# Editing a nanobody against the ribonuclease P protein component

The target is the ribonuclease P protein component from Eubacteriales.

Target sequence: MQKKYLIKKNSDYRKVYNKGISLSNRYTVIFVYKNNLNLKRLGFSVSKKIGKAVRRNFVRRRMKEICRLNKDWFLNGYDYIFIARKGIDEISYKALKNGMEKLAYRISKHITRET

Starting nanobody, numbered sequentially along the chain: QVQLVESGGGPVEAGGSLRLSCAASGRTSSLLVMAWFRQAPGKEREFLSVLNLTLGTTSIADSVKGRFTMSRDPAKITVYLQMNGLKPEDTAVYYCAASDMYTSRSSDLERFMQDWGQGTQVTVSS

Predicted structure:
């Protein structure tokens, strides 16, 4: 995924966590907050509660690849962060992708209704 | 859908304590938050407390800080509101609510709630 589509600074992650709207399904939580940029940005968080480093890197890579292939799910001008929930490393790529798509759609629909 | 059932309400003397319970059932695996609200006669519904089911963190309204505490059962999707030092002005219908969506702006939280219990009456006599 090109670097311009990634949230890089810890302060930008904290801003989204503290001021954003969040939505969950069984395996993931999505956060969204506006960014005052003319592009979309993505972040990914996989805590040690998910498993050991190899498992966490597998989950992170999979979420990144799903988003890289599906950038049209996300609105320009917004930062989105996906957080892994327990069990995410045990589901199929298709199940993870479908769940992430529904979250991105619902949360984007909610924020456009609010603006 | 998620079904929410409150219990533990009733009459209580001023200065007394009550513990409310809310049990969630149905499609609970996607829930992010559970919350307590109350509505006194003739007033708008008031946010009291919210618990994040993923992070385990709680937030409580300033108006009841120090008297009310929210907690959860670690084994099931049940949350509690412990109410101490009750006053006649705490008389209200107490509601449990749940959502898979959350905002940290407490003034907006009510409209984010998707499932609501029927409410339990708390009546504090002097």
């Amino acid at each position: 995924m090109q670097k311009k589509y990634l949230i890089k600074k810890n302060s930008d992650y904290r801003k989204v966590y503290n001021k954003g709207i969040s939505l969950s399904n069984r395996y993931t939580v999505i956060f969204v907050y506006k960014n005052n940029l003319n592009l979309k940005r993505l972040g990914f968080s996989v805590s040690k509660k998910i498993g050991k480093a190899v498992r966490r890197n597998f989950v992170r890579r999979r979420m990144k690849e799903i988003c890289r292939l599906n950038k049209d799910w996300f609105l320009n001008g917004y930062d989105y962060i996906f957080i892994a929930r327990k069990g995410i490393d045990e589901i199929s790529y298709k199940a993870l992708k479908n769940g992430m798509e529904k979250l991105a759609y619902r949360i984007s629909k909610h924020i456009t209704r609010e603006t | 859908q998620v079904q929410l059932v409150e219990s533990g309400g009733g009459p209580v003397e001023a200065g007394g304590s009550l513990r409310l319970s809310c049990a969630a059932s149905g499609r609970t695996s996607s829930l992010l938050v559970m919350a307590w609200f109350r509505q006194a006669p003739g007033k708008e519904r008031e946010f009291l407390s919210v618990l994040n089911l993923t992070l385990g963190t709680t937030s409580i309204a300033d108006s009841v800080k120090g008297r009310f505490t929210m907690s959860r059962d670690p084994a099931k999707i049940t949350v509690y509101l412990q109410m101490n030092g009750l006053k006649p002005e705490d008389t209200a219908v107490y509601y449990c609510a749940a959502s898979d969506m959350y905002t940290s702006r407490s003034s907006d939280l009510e409209r984010f709630m998707q499932d609501w219990g029927q409410g339990t009456q708390v009546t504090v006599s002097s």

All structures and effects on binding are computed predictions, and none has been tested experimentally.

## Round 1

Changing the nanobody's leucine 32 to isoleucine and tyrosine 102 to tryptophan makes the modelled interaction far weaker. Originally, Leu32 in CDR1 rests against the target's Ser22, Ser24 and Val29, while Tyr102 in CDR3 pairs backbone to backbone with Ser22. The variant cannot be docked with confidence, and either edit could be responsible.

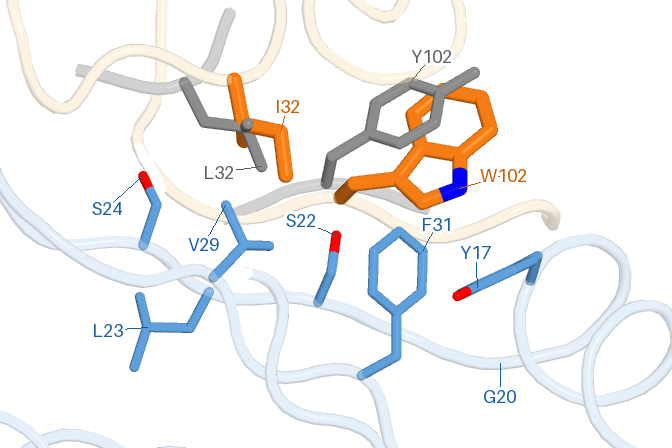
Leucine 32 to isoleucine and tyrosine 102 to tryptophan near target Ser22, Ser24 and Val29, with old side chains gray, new ones orange and target residues blue. In every panel, a dashed line is a polar contact in that particular model; a bond that most other predictions lack is treated as absent in the text.

## Round 2

Serine 30 to threonine, with tyrosine 102 to histidine, is predicted to boost binding. Thr30 in CDR1 still touches target Asn25 and hydrogen-bonds to Ser24 through its backbone, and His102 keeps the pairing with Ser22. These unchanged contacts do not explain the gain, but both edits carry forward.

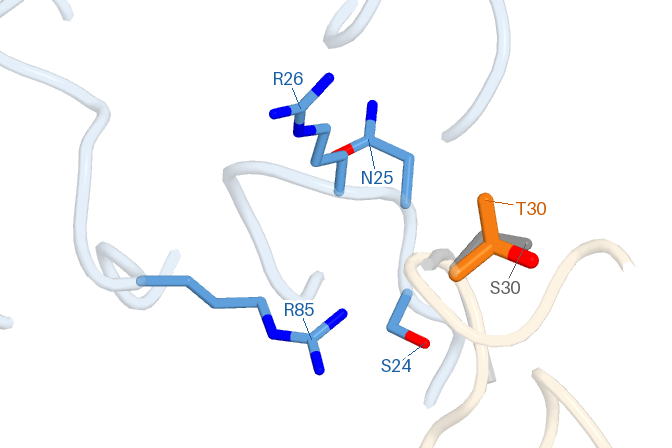
Serine 30 to threonine beside target Ser24, Asn25 and Arg26.

## Round 3

Leucine 32 to isoleucine, with histidine 102 to tyrosine, ranks far lower than the best design so far. Leu32 had nestled against target Ser22, Leu23, Ser24 and Val29, and now no reliable pose emerges. The starting design docks with Tyr102, so suspicion falls on the isoleucine.

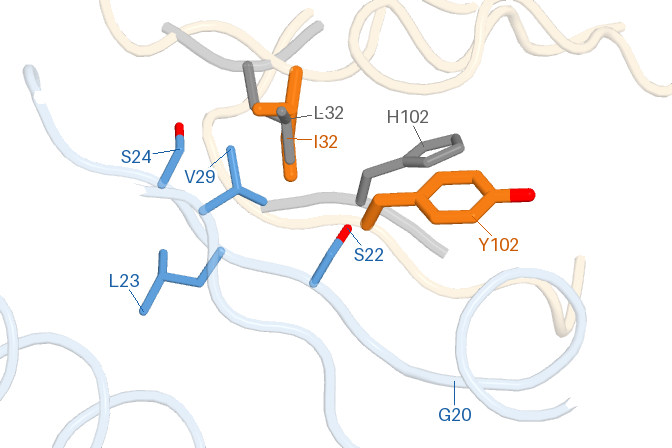
Leucine 32 to isoleucine and histidine 102 to tyrosine around target Ser22, Leu23, Ser24 and Val29.

## Round 4

With serine 29 to aspartate and leucine 31 to glycine, both in CDR1, predicted binding is much weaker. Asp29 still lies against target Arg26. Gly31, however, loses the backbone hydrogen bond to target Arg85, and the nanobody's Thr54 lets go of that arginine too. Glycine may loosen the loop, though the edits are not separated.

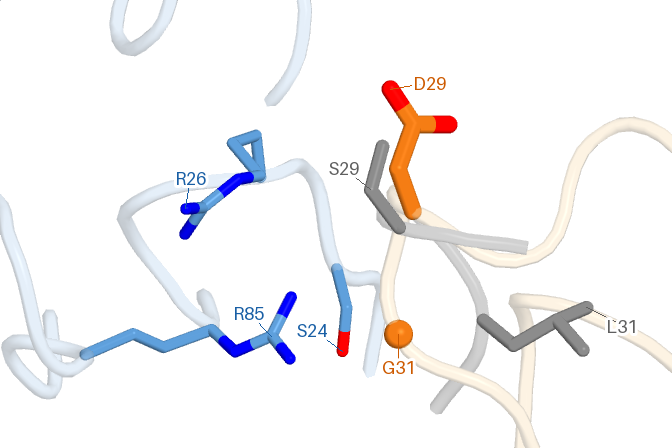
Serine 29 to aspartate and leucine 31 to glycine with target Ser24, Arg26 and Arg85.

## Round 5

Leucine 32 to isoleucine, on its own, is computed to be strongly unfavorable. Again the pose becomes uncertain, so this edit could account for rounds 1 and 3. The two residues are equally large and similarly hydrophobic, but isoleucine branches right beside the backbone, which probably fits poorly against the target strand bearing Ser22 to Ser24.

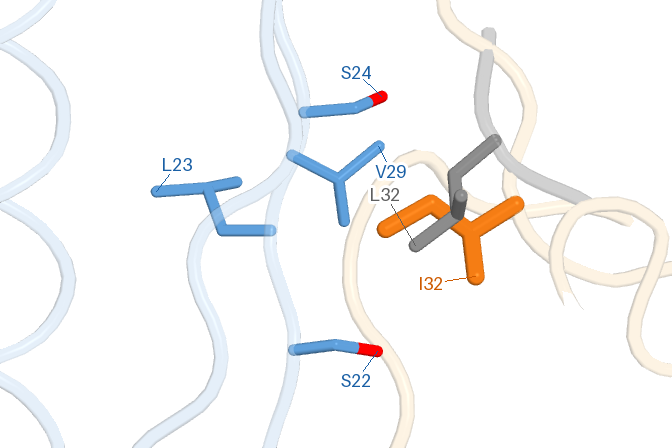
Leucine 32 to isoleucine against target Ser22, Leu23, Ser24 and Val29.

## Round 6

The modelled interaction gets stronger on changing threonine 54 to valine in CDR2. Threonine touched target Val29 and hydrogen-bonded to Arg85; valine, with a methyl replacing the hydroxyl, packs against both. Nonpolar contact apparently suits this spot, even though the nanobody's Thr30 loses its bond to target Ser24. Val54 is kept.

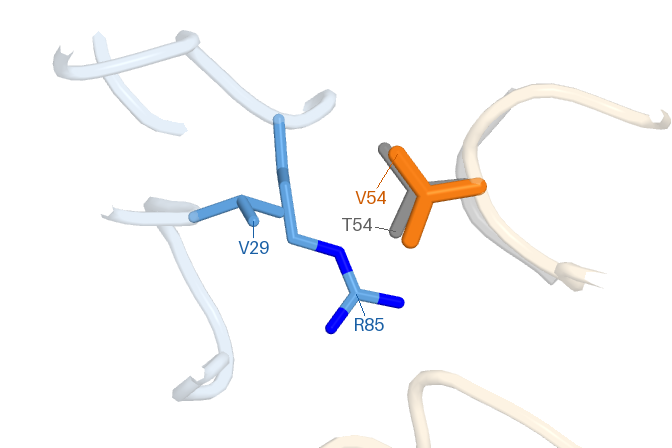
Threonine 54 to valine beside target Val29 and Arg85.

## Round 7

Arginine 105 to asparagine in CDR3 leaves predicted binding about the same. The salt bridge to target Glu114 disappears, as does the contact between nanobody Ser29 and target Arg26. The bridge seems dispensable, perhaps because the nanobody's Arg111 also engages that glutamate. Arg105 stays.

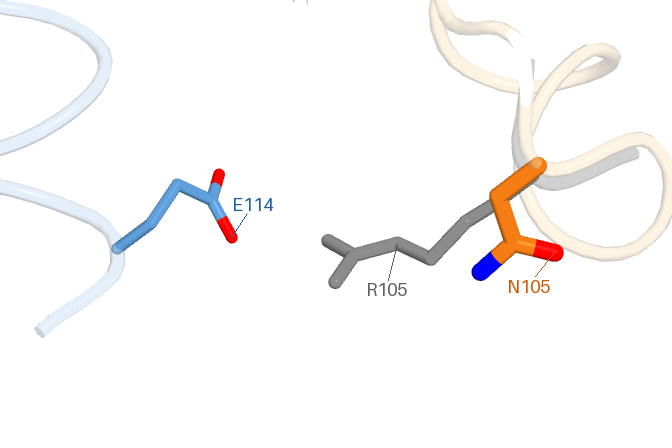
Arginine 105 to asparagine near target Glu114.

## Round 8

Arginine 111 to tyrosine, also in CDR3, is predicted to diminish binding. Arginine formed a salt bridge with Glu114 on a target helix, whereas the neutral tyrosine finds no lasting partner. Charge pairing appears to matter more here than at position 105.

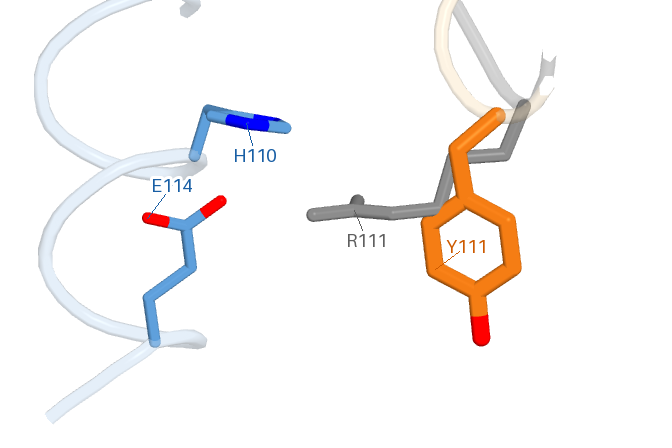
Arginine 111 to tyrosine near target His110 and Glu114.

## Round 9

Serine 29 to glycine plus methionine 101 to histidine ranks far lower. Gly29 only grazes the target, where serine touched Arg26 and made a backbone hydrogen bond to Arg85. In CDR3, His101 retains methionine's contacts with target Leu23 and His110 and adds a hydrogen bond to the latter. Nearby, nanobody Asp100 slips off target Leu23, and Phe112 off target Ile21. Lost packing may outweigh the contacts gained, but neither edit can be singled out.

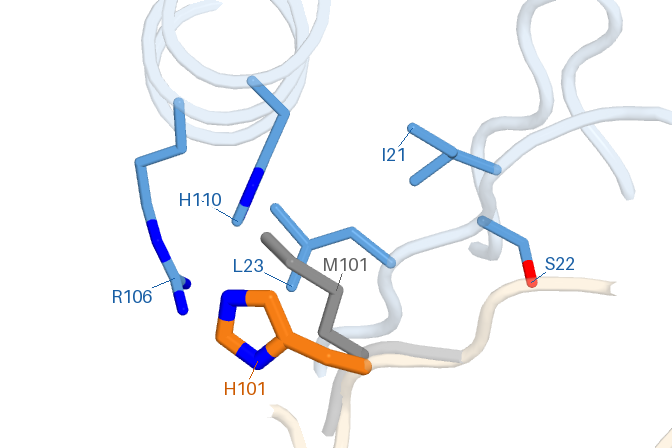
Methionine 101 to histidine among target Ile21, Leu23 and His110.

## Round 10

Changing arginine 111 to histidine and phenylalanine 112 to serine sharply weakens the modelled interaction. His111 loses the salt bridge to target Glu114, and little Ser112 gives up the ring's packing against target Ile21 and His110. The drop exceeds that of round 8, suggesting that the CDR3 aromatic contributes too, although the replacement at 111 also differs.

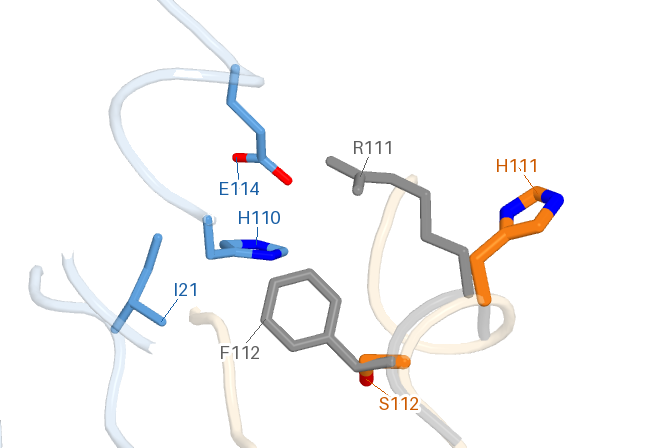
Arginine 111 to histidine and phenylalanine 112 to serine facing target Ile21, His110 and Glu114.

## Round 11

Predicted binding is essentially unchanged by valine 54 to isoleucine with phenylalanine 112 to tyrosine. Ile54 still meets target Val29 and Arg85. Tyr112 preserves the packing on target Ile21 and His110 and adds a hydrogen bond to His110. Both sites seem to accept slightly larger relatives, but neither edit is retained.

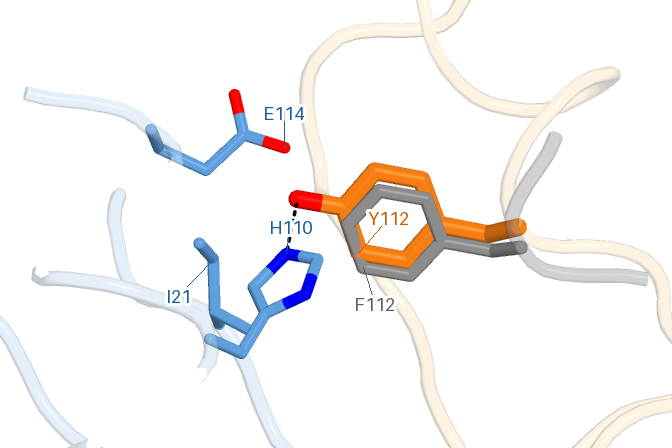
Phenylalanine 112 to tyrosine with target Ile21, His110 and Glu114.

## Round 12

Threonine 30 to asparagine, alongside methionine 101 to valine, is computed to be very unfavorable. Asn30 stays on target Asn25 and gains a hydrogen bond to Arg26's backbone. Val101 still touches target Leu23 and His110, but nanobody Phe112 leaves target Ile21, as in round 9. Methionine's long, flexible chain may organize this patch, though it is never replaced alone.

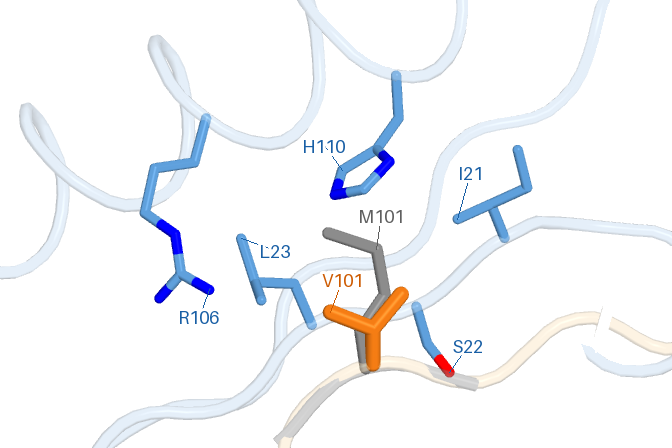
Methionine 101 to valine among target Ile21, Leu23 and His110.

## Round 13

With leucine 32 to aspartate and phenylalanine 112 to tyrosine, the design ranks far lower. No trustworthy pose remains to show either residue's contacts. Since Tyr112 is tolerated in round 11, the likely cause is placing a charge where leucine packed against target Leu23 and Val29.

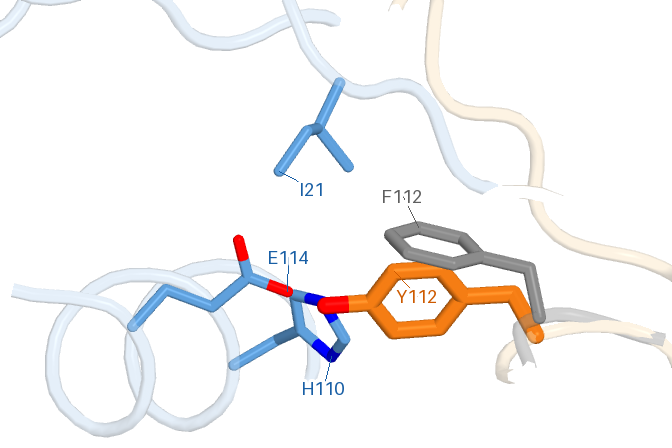
Phenylalanine 112 to tyrosine near target Ile21 and His110, with the variant superimposed on the earlier design's pose.

## Round 14

Leucine 31 to threonine and aspartate 100 to glutamate together make little difference to predicted binding. Leu31 now only brushes the target, whereas Thr31 makes a backbone hydrogen bond to Arg85. In CDR3, Glu100 reproduces aspartate's packing on target Leu23, backbone pairing with Ser24 and salt bridge to Arg106, so the extra length seems tolerated. The best design so far stands.

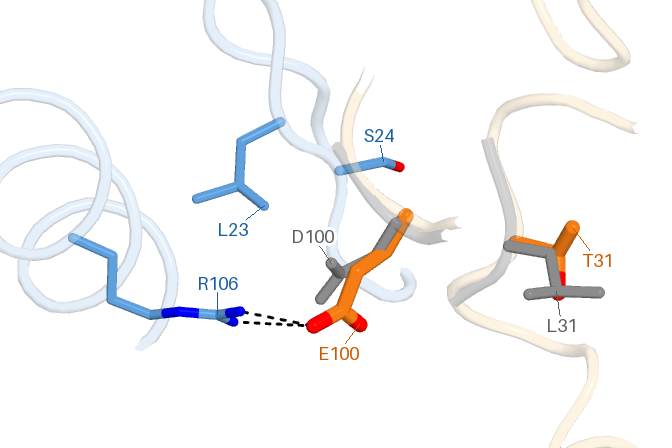
Leucine 31 to threonine and aspartate 100 to glutamate with target Leu23, Ser24 and Arg106.

## Round 15

For asparagine 52 to histidine with aspartate 100 to asparagine, predicted binding is stronger. Asn52 in CDR2 had no stable partner, but His52 hydrogen-bonds to target Ser22 and leans on target Phe31, while nanobody Leu55 gains packing against target Tyr17 and Phe31. Asn100 gives up target Leu23 and the Arg106 salt bridge, yet keeps the pairing with Ser24 and adds a bond to its backbone. The broader CDR2 contact may explain the gain, though the edits are not tested apart. Both are kept.

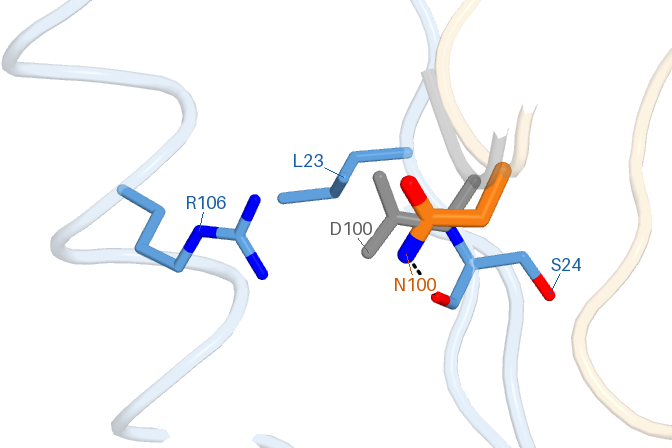
Aspartate 100 to asparagine beside target Leu23, Ser24 and Arg106.

## The final design and what this target favors

The best design overall carries Thr30, His52, Val54, Asn100 and His102, and it ranks far higher than the start, with a confidently modelled interface.

Final sequence: QVQLVESGGGPVEAGGSLRLSCAASGRTSTLLVMAWFRQAPGKEREFLSVLHLVLGTTSIADSVKGRFTMSRDPAKITVYLQMNGLKPEDTAVYYCAASNMHTSRSSDLERFMQDWGQGTQVTVSS

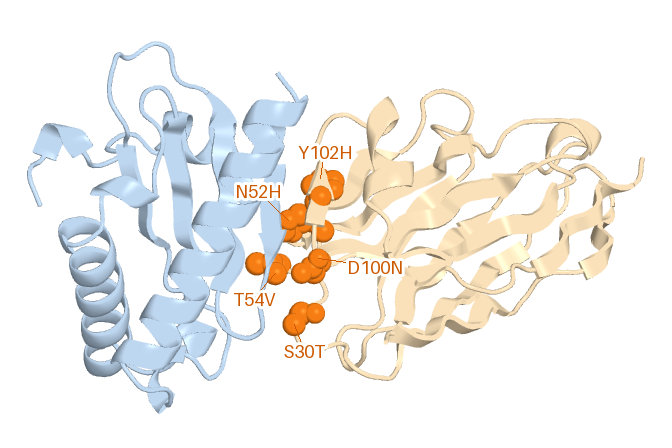
The final complex, with the target pale blue, the nanobody pale orange and side chains that differ from the start as orange spheres.

The predictions favor a binder built around the target's strand from Ile21 to Ser24. Nanobody positions 100 and 102 pair with it through their backbones, and Leu32 packs against it. Keep that leucine: isoleucine alone loses the pose, as does a variant containing aspartate. Position 100 does not appear to need a negative charge.

In CDR2, the models favor a nonpolar residue at 54 against target Val29, and the best design puts His52 and Leu55 against target Phe31. In CDR3, they favor Arg111 opposite target Glu114, an aromatic at 112 against target His110 and, less certainly, methionine at 101. Arg105 appears optional.

Glycine at 29 or 31 looks risky, although each is seen only in a paired edit. Nor is an added hydrogen bond enough by itself, since several variants gain one without any improvement in predicted binding.